Biochemist: The target is a UPF0033 domain-containing protein from Sutterellaceae, possibly just one domain of it, and the binder is a nanobody, numbered sequentially along its chain.

Target: MEDLTVNSEIDTKGTKCPMPMLKTKKALAKMLSGEVLRILATDPHAEIDLKQFAQQTGHEFISSNLEDGVYVILMRRK

Starting nanobody: QVQLQESGGGLVQAGGSLRLSCAASGITLNILYVAWYRQTPGKQRERIAIIYSNGETYYVDSVKGRFTISRDDAKNTMYLQMNSLIPEDTAVYYCNLVLIRRHSTDEFWGRGTQVTVSS

Co-folded model of the target and the binder:
């Protein structure tokens, strides 16, 4: 959904699992319920880790798009 | 505190098999995943096998079809079955546990076990 308001963004490009997921959890902990986080990642396993993380924690995995080798992932703080 | 202890490493001839074990002690609730990494000198650790809490598994291409990750929740133990070993599999193998808690995220590592595959 192109019109989502993104409330915060973290850049995890160049890091490998589990670092993108760990940084995502840290960022979400500082956000309010309903806020949207954008995550930039280059490790393809980061997408899988984040889907599993969202399922386990109750955060919403909104979308993932691959743009020029970068996963652009949106998640909503529960 | 969770502690991890690997066992089962050693010297094996190419084509052989080894089974690595990783025993966990302490609290093991809220597991996101358990995984095996390996590291050769001068290189970064590589995550080679992973099993998530829902049972899904993933492997890097270099070990797919030869290595199998599994776990025995009753014994708090994770395994890596390594078949058809080649000299390139020589490395220190680490087990890794990642827990997701409400106010913290914990990752735990074993001390590592050496696997040496001779030609």

Where does it sit?

Structural biologist: On a mostly helical surface of the target, including Met21, Lys25, Ile48, Asp49, Gln52, Phe53 and Gln56, bordered by a loop carrying Cys17 and Pro18. Every structure and binding effect here comes from computational prediction, not measurement. Each design edits the parent sequence, meaning the best nanobody so far.

Biochemist: What does Tyr52→Ile in CDR2 do?

Structural biologist: Predicted binding is much weaker. The tyrosine lies against target Ile48, Asp49 and Gln52 and hydrogen-bonds to Asp49. Isoleucine has neither the broad ring nor the hydroxyl, which probably explains why no reliable complex emerges.

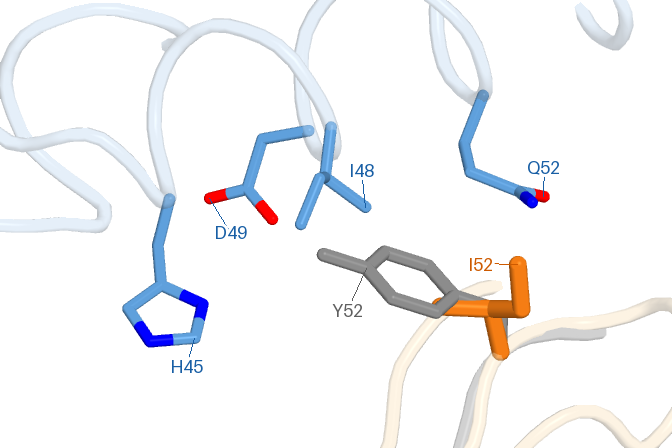
Tyr52→Ile overlaid on the parent pose, with the old side chain gray, the new one orange, and target His45, Ile48, Asp49 and Gln52 blue. Each close-up shows one of several predicted models, with close polar atoms joined by dashes; the text goes by what most predictions agree on, which may be fewer bonds.

Biochemist: And Ile31→Pro/Leu32→Arg/Ser104→Met?

Structural biologist: Predicted affinity falls sharply, and the pose becomes uncertain. In CDR1, Ile31's backbone hydrogen-bonds to target Gln56, and Leu32 touches target Met21 and Gln52; Ser104 in CDR3 only grazes target Lys25. Proline restricts the backbone and arginine puts charge beside a methionine, so either could be responsible.

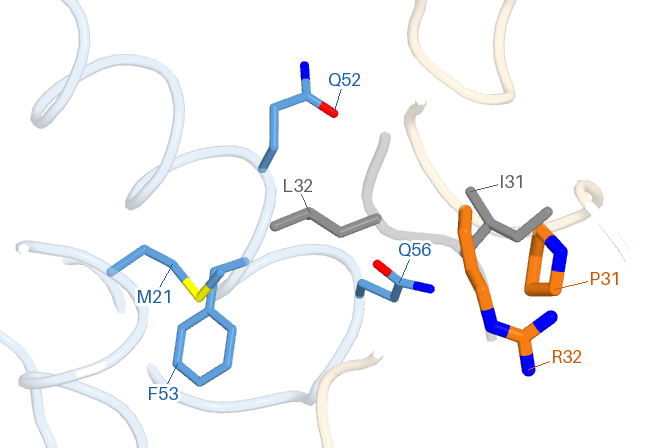
Leu32→Arg and Ile31→Pro overlaid on the parent pose near target Met21, Gln52, Phe53 and Gln56.

Biochemist: How about Ile31→His/Tyr52→Gln?

Structural biologist: It is predicted to be very damaging, with no dependable placement. Histidine could in principle keep the backbone bond to target Gln56. Glutamine can hydrogen-bond but lacks the ring that covers target Ile48, so I suspect that edit, though it is not isolated.

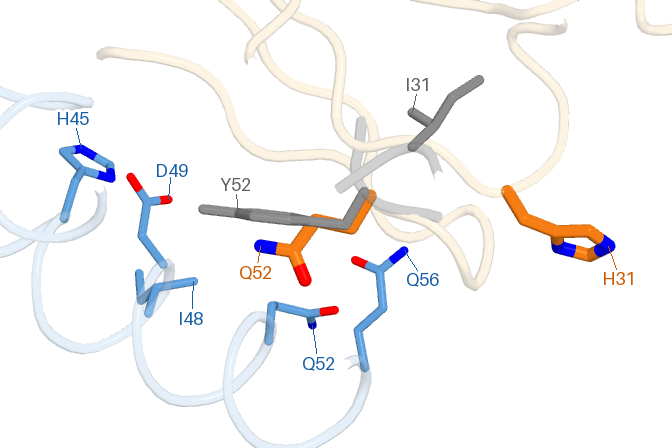
Tyr52→Gln and Ile31→His overlaid on the parent pose near target Ile48, Asp49, Gln52 and Gln56.

Biochemist: What about Ile100→Tyr/Arg101→Asp in CDR3?

Structural biologist: The pair is predicted to be tolerated, without a gain, so the parent stays. Tyrosine keeps isoleucine's contact with target Lys25 but trades Phe53 for Thr57. Position 101 bonds to that lysine through its backbone, which may be why the bond survives a charge reversal.

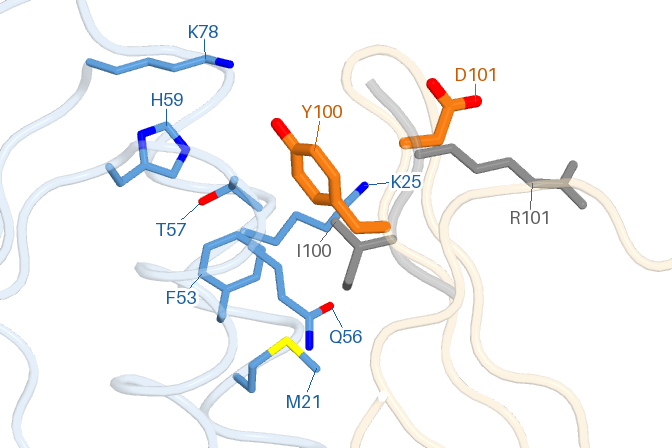
Ile100→Tyr and Arg101→Asp near target Lys25, Phe53 and Thr57.

Biochemist: And Ser53→Glu/Asn54→Asp/Tyr58→Gln in CDR2?

Structural biologist: Predicted binding is far weaker, and no convincing pose remains. In the parent, Ser53 skims target Gln56, Asn54 hydrogen-bonds to target Gln52, and Tyr58 rests on target Ile48. Losing that ring could hurt, as could adding acidic groups to a loop facing target Asp49.

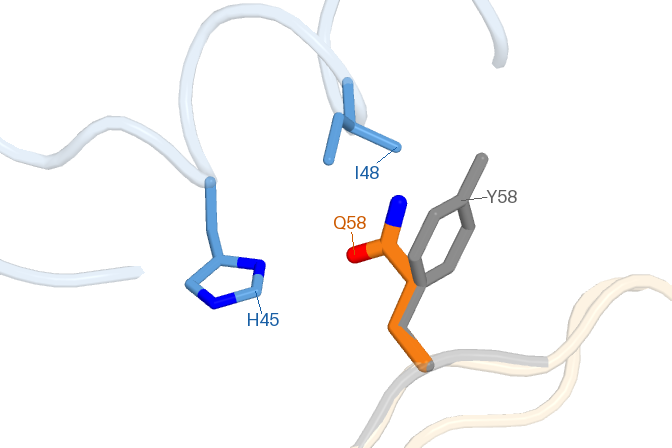
Tyr58→Gln overlaid on the parent pose near target His45 and Ile48.

Biochemist: What happens with Asn30→Gly/Glu56→Thr/Thr105→Lys?

Structural biologist: Predicted affinity drops steeply, leaving the placement unresolved. Glu56 in CDR2 hydrogen-bonds to target Gln52, while Asn30 and Thr105 merely brush target Gln56 and Leu22, respectively. Glycine may loosen CDR1, and the new lysine may repel target Lys25, but the contacts do not settle the cause.

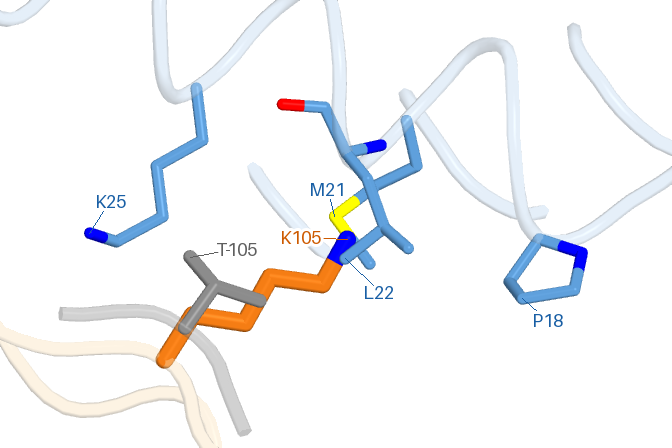
Thr105→Lys overlaid on the parent pose near target Pro18, Met21, Leu22 and Lys25.

Biochemist: What about Leu32→Phe?

Structural biologist: It is predicted to be advantageous and enters the parent sequence. Phenylalanine keeps leucine's contacts with target Met21 and Gln52, reaches Asp49, Phe53 and Gln56 as well, and makes a backbone hydrogen bond to Gln56. The larger nonpolar surface seems to fill this patch more fully.

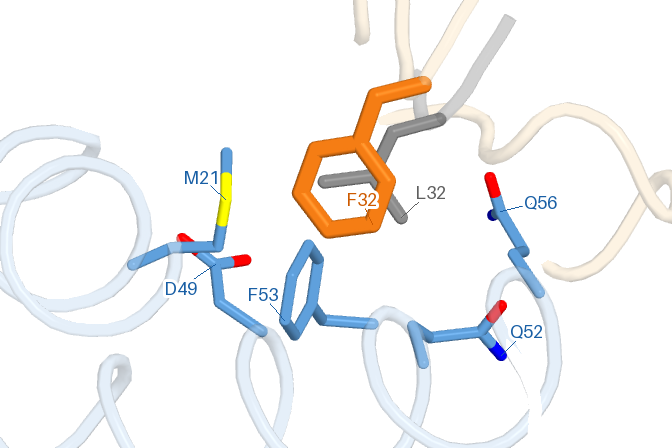
Leu32→Phe among target Met21, Asp49, Gln52, Phe53 and Gln56.

Biochemist: And Tyr33→Met/Ser53→Thr/Arg101→Lys?

Structural biologist: Predicted binding is much weaker, with no trustworthy complex. Tyr33 in CDR1 leans on target Pro18, Ser53 now hydrogen-bonds to target Gln56, and Arg101's backbone holds target Lys25. The threonine and lysine edits look conservative, so exchanging a rigid ring for flexible methionine is a plausible but unproven cause.

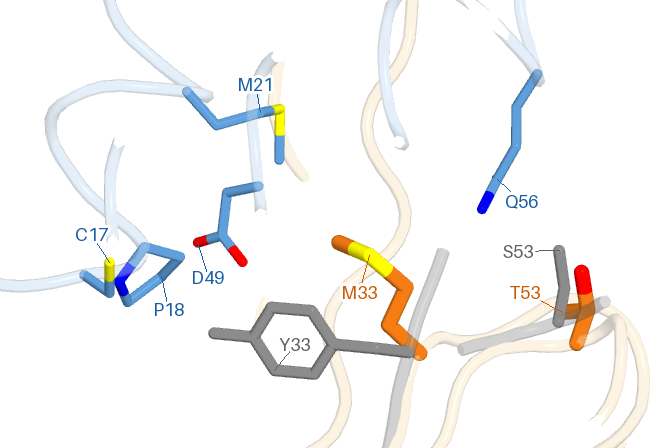
Tyr33→Met and Ser53→Thr overlaid on the parent pose near target Pro18, Met21 and Gln56.

Biochemist: How does Ser53→Tyr fare?

Structural biologist: Predicted affinity is essentially unchanged, and the serine stays. Tyrosine replaces serine's bond to target Gln56 with one to that residue's backbone and lies against it, while the binder's Phe32 stops packing there. The gain and loss may cancel.

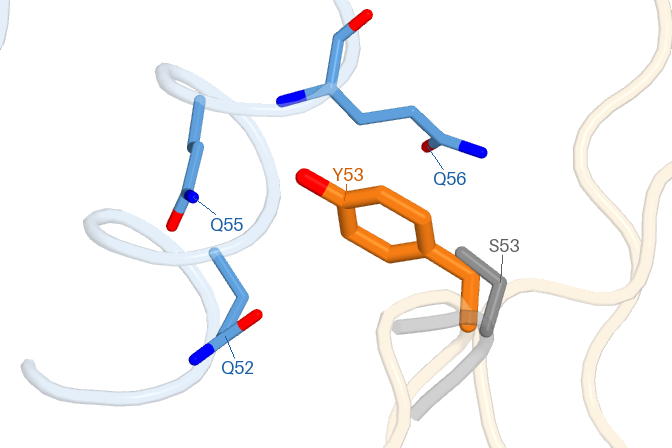
Ser53→Tyr beside target Gln52, Gln55 and Gln56.

Biochemist: And Ile100→Phe?

Structural biologist: It is predicted to be severely damaging, and the pose is no longer reliable. Isoleucine nestles against target Lys25 and Phe53, where a rigid ring may fit poorly. Yet tyrosine is tolerated alongside Asp101 in the earlier parent, so size alone is not the explanation; the surrounding residues probably matter.

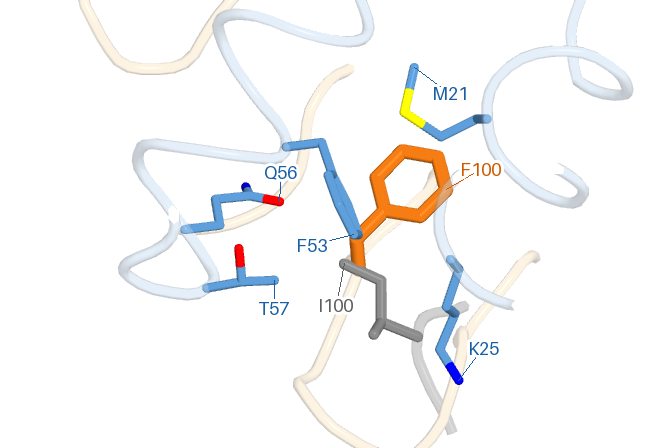
Ile100→Phe near target Met21, Lys25, Phe53 and Thr57.

Biochemist: What about Val98→Leu/Ile100→Leu/Asp106→Glu in CDR3?

Structural biologist: Predicted affinity falls a long way, without a credible pose. Val98 touches target Pro18, Ile100 meets target Lys25 and Phe53, and Asp106 contacts target Leu22 and forms a salt bridge with Lys25. Each edit preserves chemical character, suggesting that shape or reach matters somewhere among them.

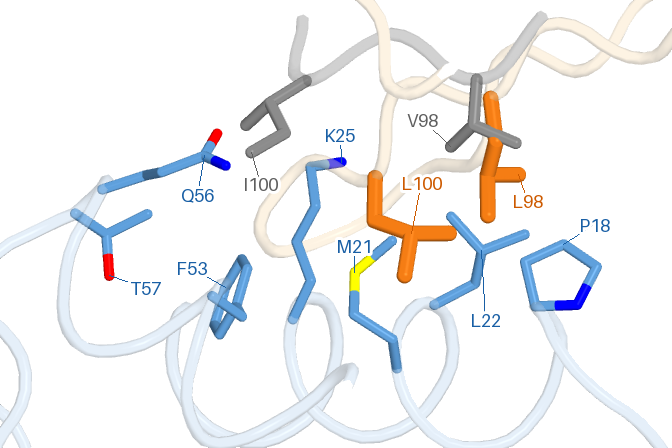
Ile100→Leu and Val98→Leu overlaid on the parent pose near target Pro18, Lys25 and Phe53.

Biochemist: And Phe32→Thr/Glu56→Thr/Glu107→Val?

Structural biologist: Predicted binding is greatly weakened, and the placement is uncertain. Small, polar threonine is unlikely to replace Phe32's broad contact around target Met21 and Phe53. The design also removes the glutamate that bonds to target Gln52, and Glu107, which just skirts target Pro18 and Leu22, so the blame may be shared.

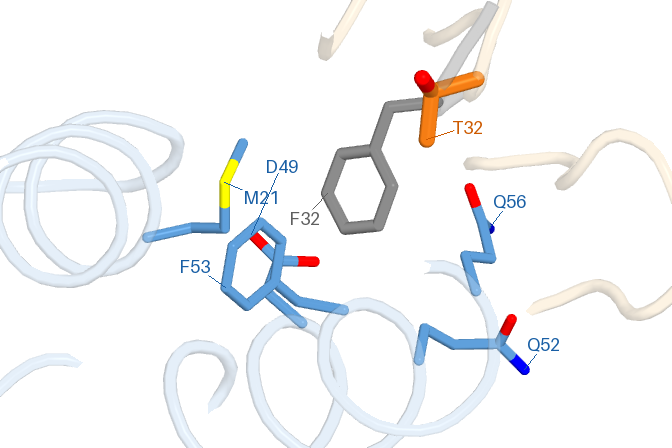
Phe32→Thr overlaid on the parent pose among target Met21, Asp49, Gln52, Phe53 and Gln56.

Biochemist: What does Tyr33→Phe/Val98→Leu/His103→Asp do?

Structural biologist: Predicted binding is much stronger, and all three edits join the parent sequence. The pose shifts. Position 33 leaves target Pro18 for Met21 and Gln52, while Phe32 gives up those two residues and Asp49. Leu98 also leaves Pro18 and only brushes Met21. Asp103 comes lightly against target Lys25, where histidine has no steady contact.

Elsewhere, Tyr58 gains target His45, Ile100 gains target Met21, and Arg102 hydrogen-bonds to the backbone of target Thr57. Dropping the hydroxyl may let ring 33 settle on the nonpolar methionine, but no edit can be credited individually.

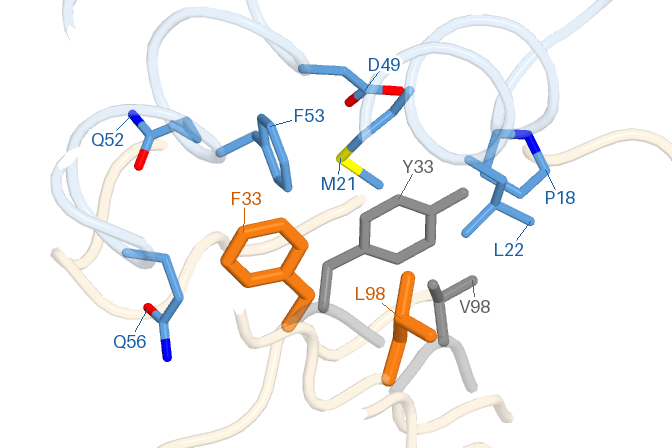
Tyr33→Phe and Val98→Leu near target Pro18, Met21 and Gln52.

Biochemist: And Phe33→His/Tyr52→Val/Arg102→Tyr?

Structural biologist: The combination is predicted to be highly damaging, with no well-defined complex. Histidine brings polarity to the contact with target Met21, valine cannot make tyrosine's bond to target Asp49, and the arginine lying along target Thr57 and His59 is gone. Any of these could contribute.

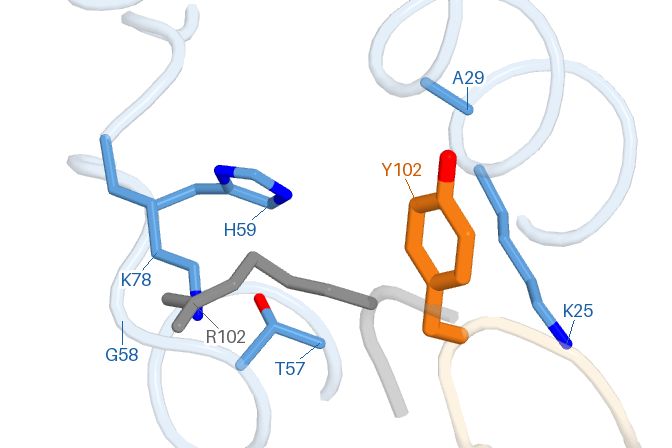
Arg102→Tyr near target Lys25, Thr57, His59 and Lys78.

Biochemist: How about Ile100→Leu/Arg102→Ser?

Structural biologist: Predicted affinity falls, so the parent stands. Leucine keeps isoleucine's contacts with target Met21, Lys25 and Phe53 and adds a backbone bond to Gln56, though the binder's Ser53 loses its bond there. Ser102 makes only glancing contacts, without arginine's packing on target Thr57 and His59 or its bond to Thr57. That lost reach seems the likelier cause.

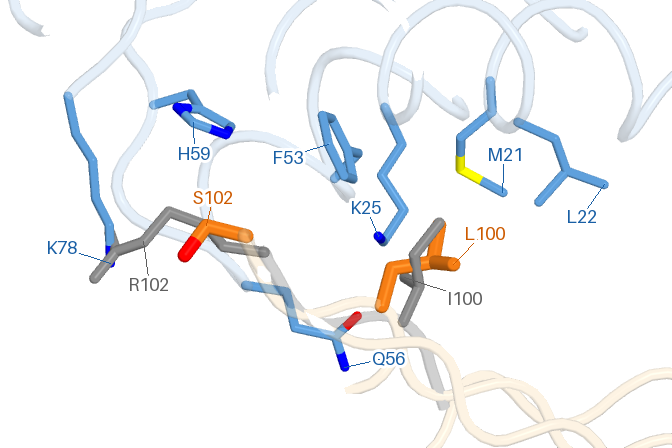
Ile100→Leu and Arg102→Ser near target Met21, Lys25, Phe53 and His59.

Biochemist: And Glu56→Val/Arg101→Leu?

Structural biologist: Predicted affinity rises, and both edits are carried into the parent sequence. Valine gives up glutamate's bond to target Gln52, only grazing it and Ile48. Arg101 has little contact in the shifted pose, whereas leucine packs against target Gln56 and bonds through its backbone to Lys25. Ile31 also regains its backbone bond to target Gln56. Closer packing or less positive charge near the lysine may help, but the edits are not separated.

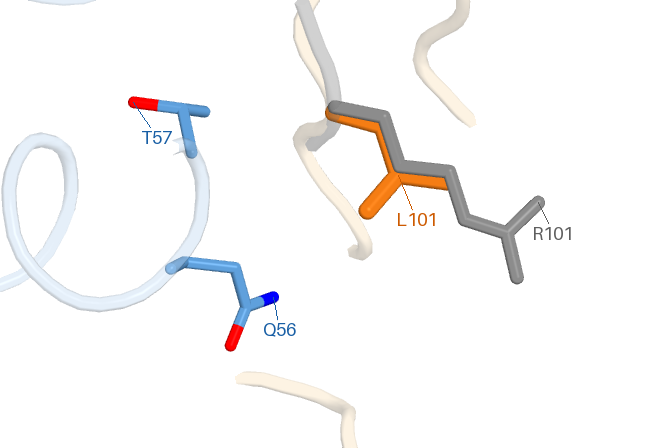
Arg101→Leu beside target Gln56 and Thr57.

Biochemist: What about Tyr58→His/Ile100→Leu/Arg102→Asp?

Structural biologist: Predicted binding is weaker, and the parent is retained. Asp102 replaces an arginine close to the like-charged target Arg77 and forms a salt bridge with Lys78, but no longer packs on Thr57 and His59. His58 keeps target Ile48 but loses His45, and Leu100 keeps target Phe53 while trading Met21 and Lys25 for Thr57. Hydrogen bonds are both gained and lost elsewhere. The salt bridge apparently cannot offset the lost packing.

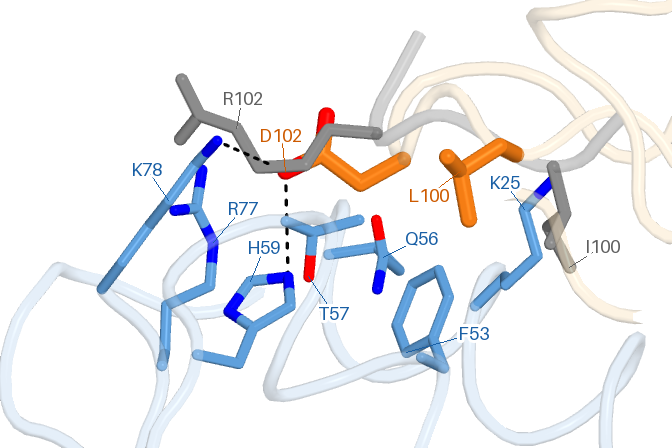
Ile100→Leu and Arg102→Asp near target Phe53, Thr57, His59, Arg77 and Lys78.

Biochemist: Which design is best overall?

Structural biologist: The one carrying Leu32→Phe/Tyr33→Phe/Glu56→Val/Val98→Leu/Arg101→Leu/His103→Asp. Its predicted binding is far stronger than the starting nanobody's, and its interface is modelled with confidence.

Its sequence is: QVQLQESGGGLVQAGGSLRLSCAASGITLNIFFVAWYRQTPGKQRERIAIIYSNGVTYYVDSVKGRFTISRDDAKNTMYLQMNSLIPEDTAVYYCNLLLILRDSTDEFWGRGTQVTVSS

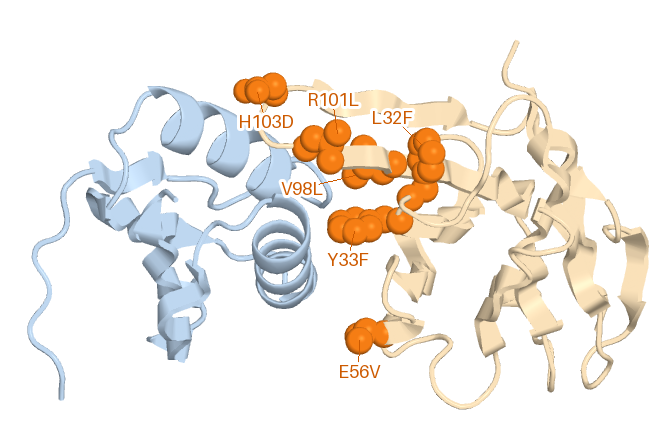
The whole final complex, with the target pale blue, the binder pale orange, and side chains that differ from the start as orange spheres.

Biochemist: So what does this target want from a binder?

Structural biologist: The predictions favor nonpolar cover for target Met21 and Phe53, supplied by the binder's Phe33 and Ile100. Phenylalanine at 32 also helps, at least before the pose shifts. Around target His45, Ile48 and Asp49, they favor tyrosines at 52 and 58, with Tyr52 hydrogen-bonding to Asp49 and framework Arg47 forming a salt bridge to it.

Polar partners surround that core. The binder's Ser53, Asn54 and Ile31 backbone engage the target's Gln52, Gln55 and Gln56 between them. Target Lys25 bonds to Thr105 and the backbones of Leu101 and Ser104. A long arginine at 102 appears useful along target Thr57 and His59, despite the nearby positive charge.

The predictions argue against replacing Tyr52 or putting phenylalanine at 100. With less certainty, since those edits come in groups, they also disfavor polar or charged residues at 32, losing the phenyl ring at 33, and short side chains at 102.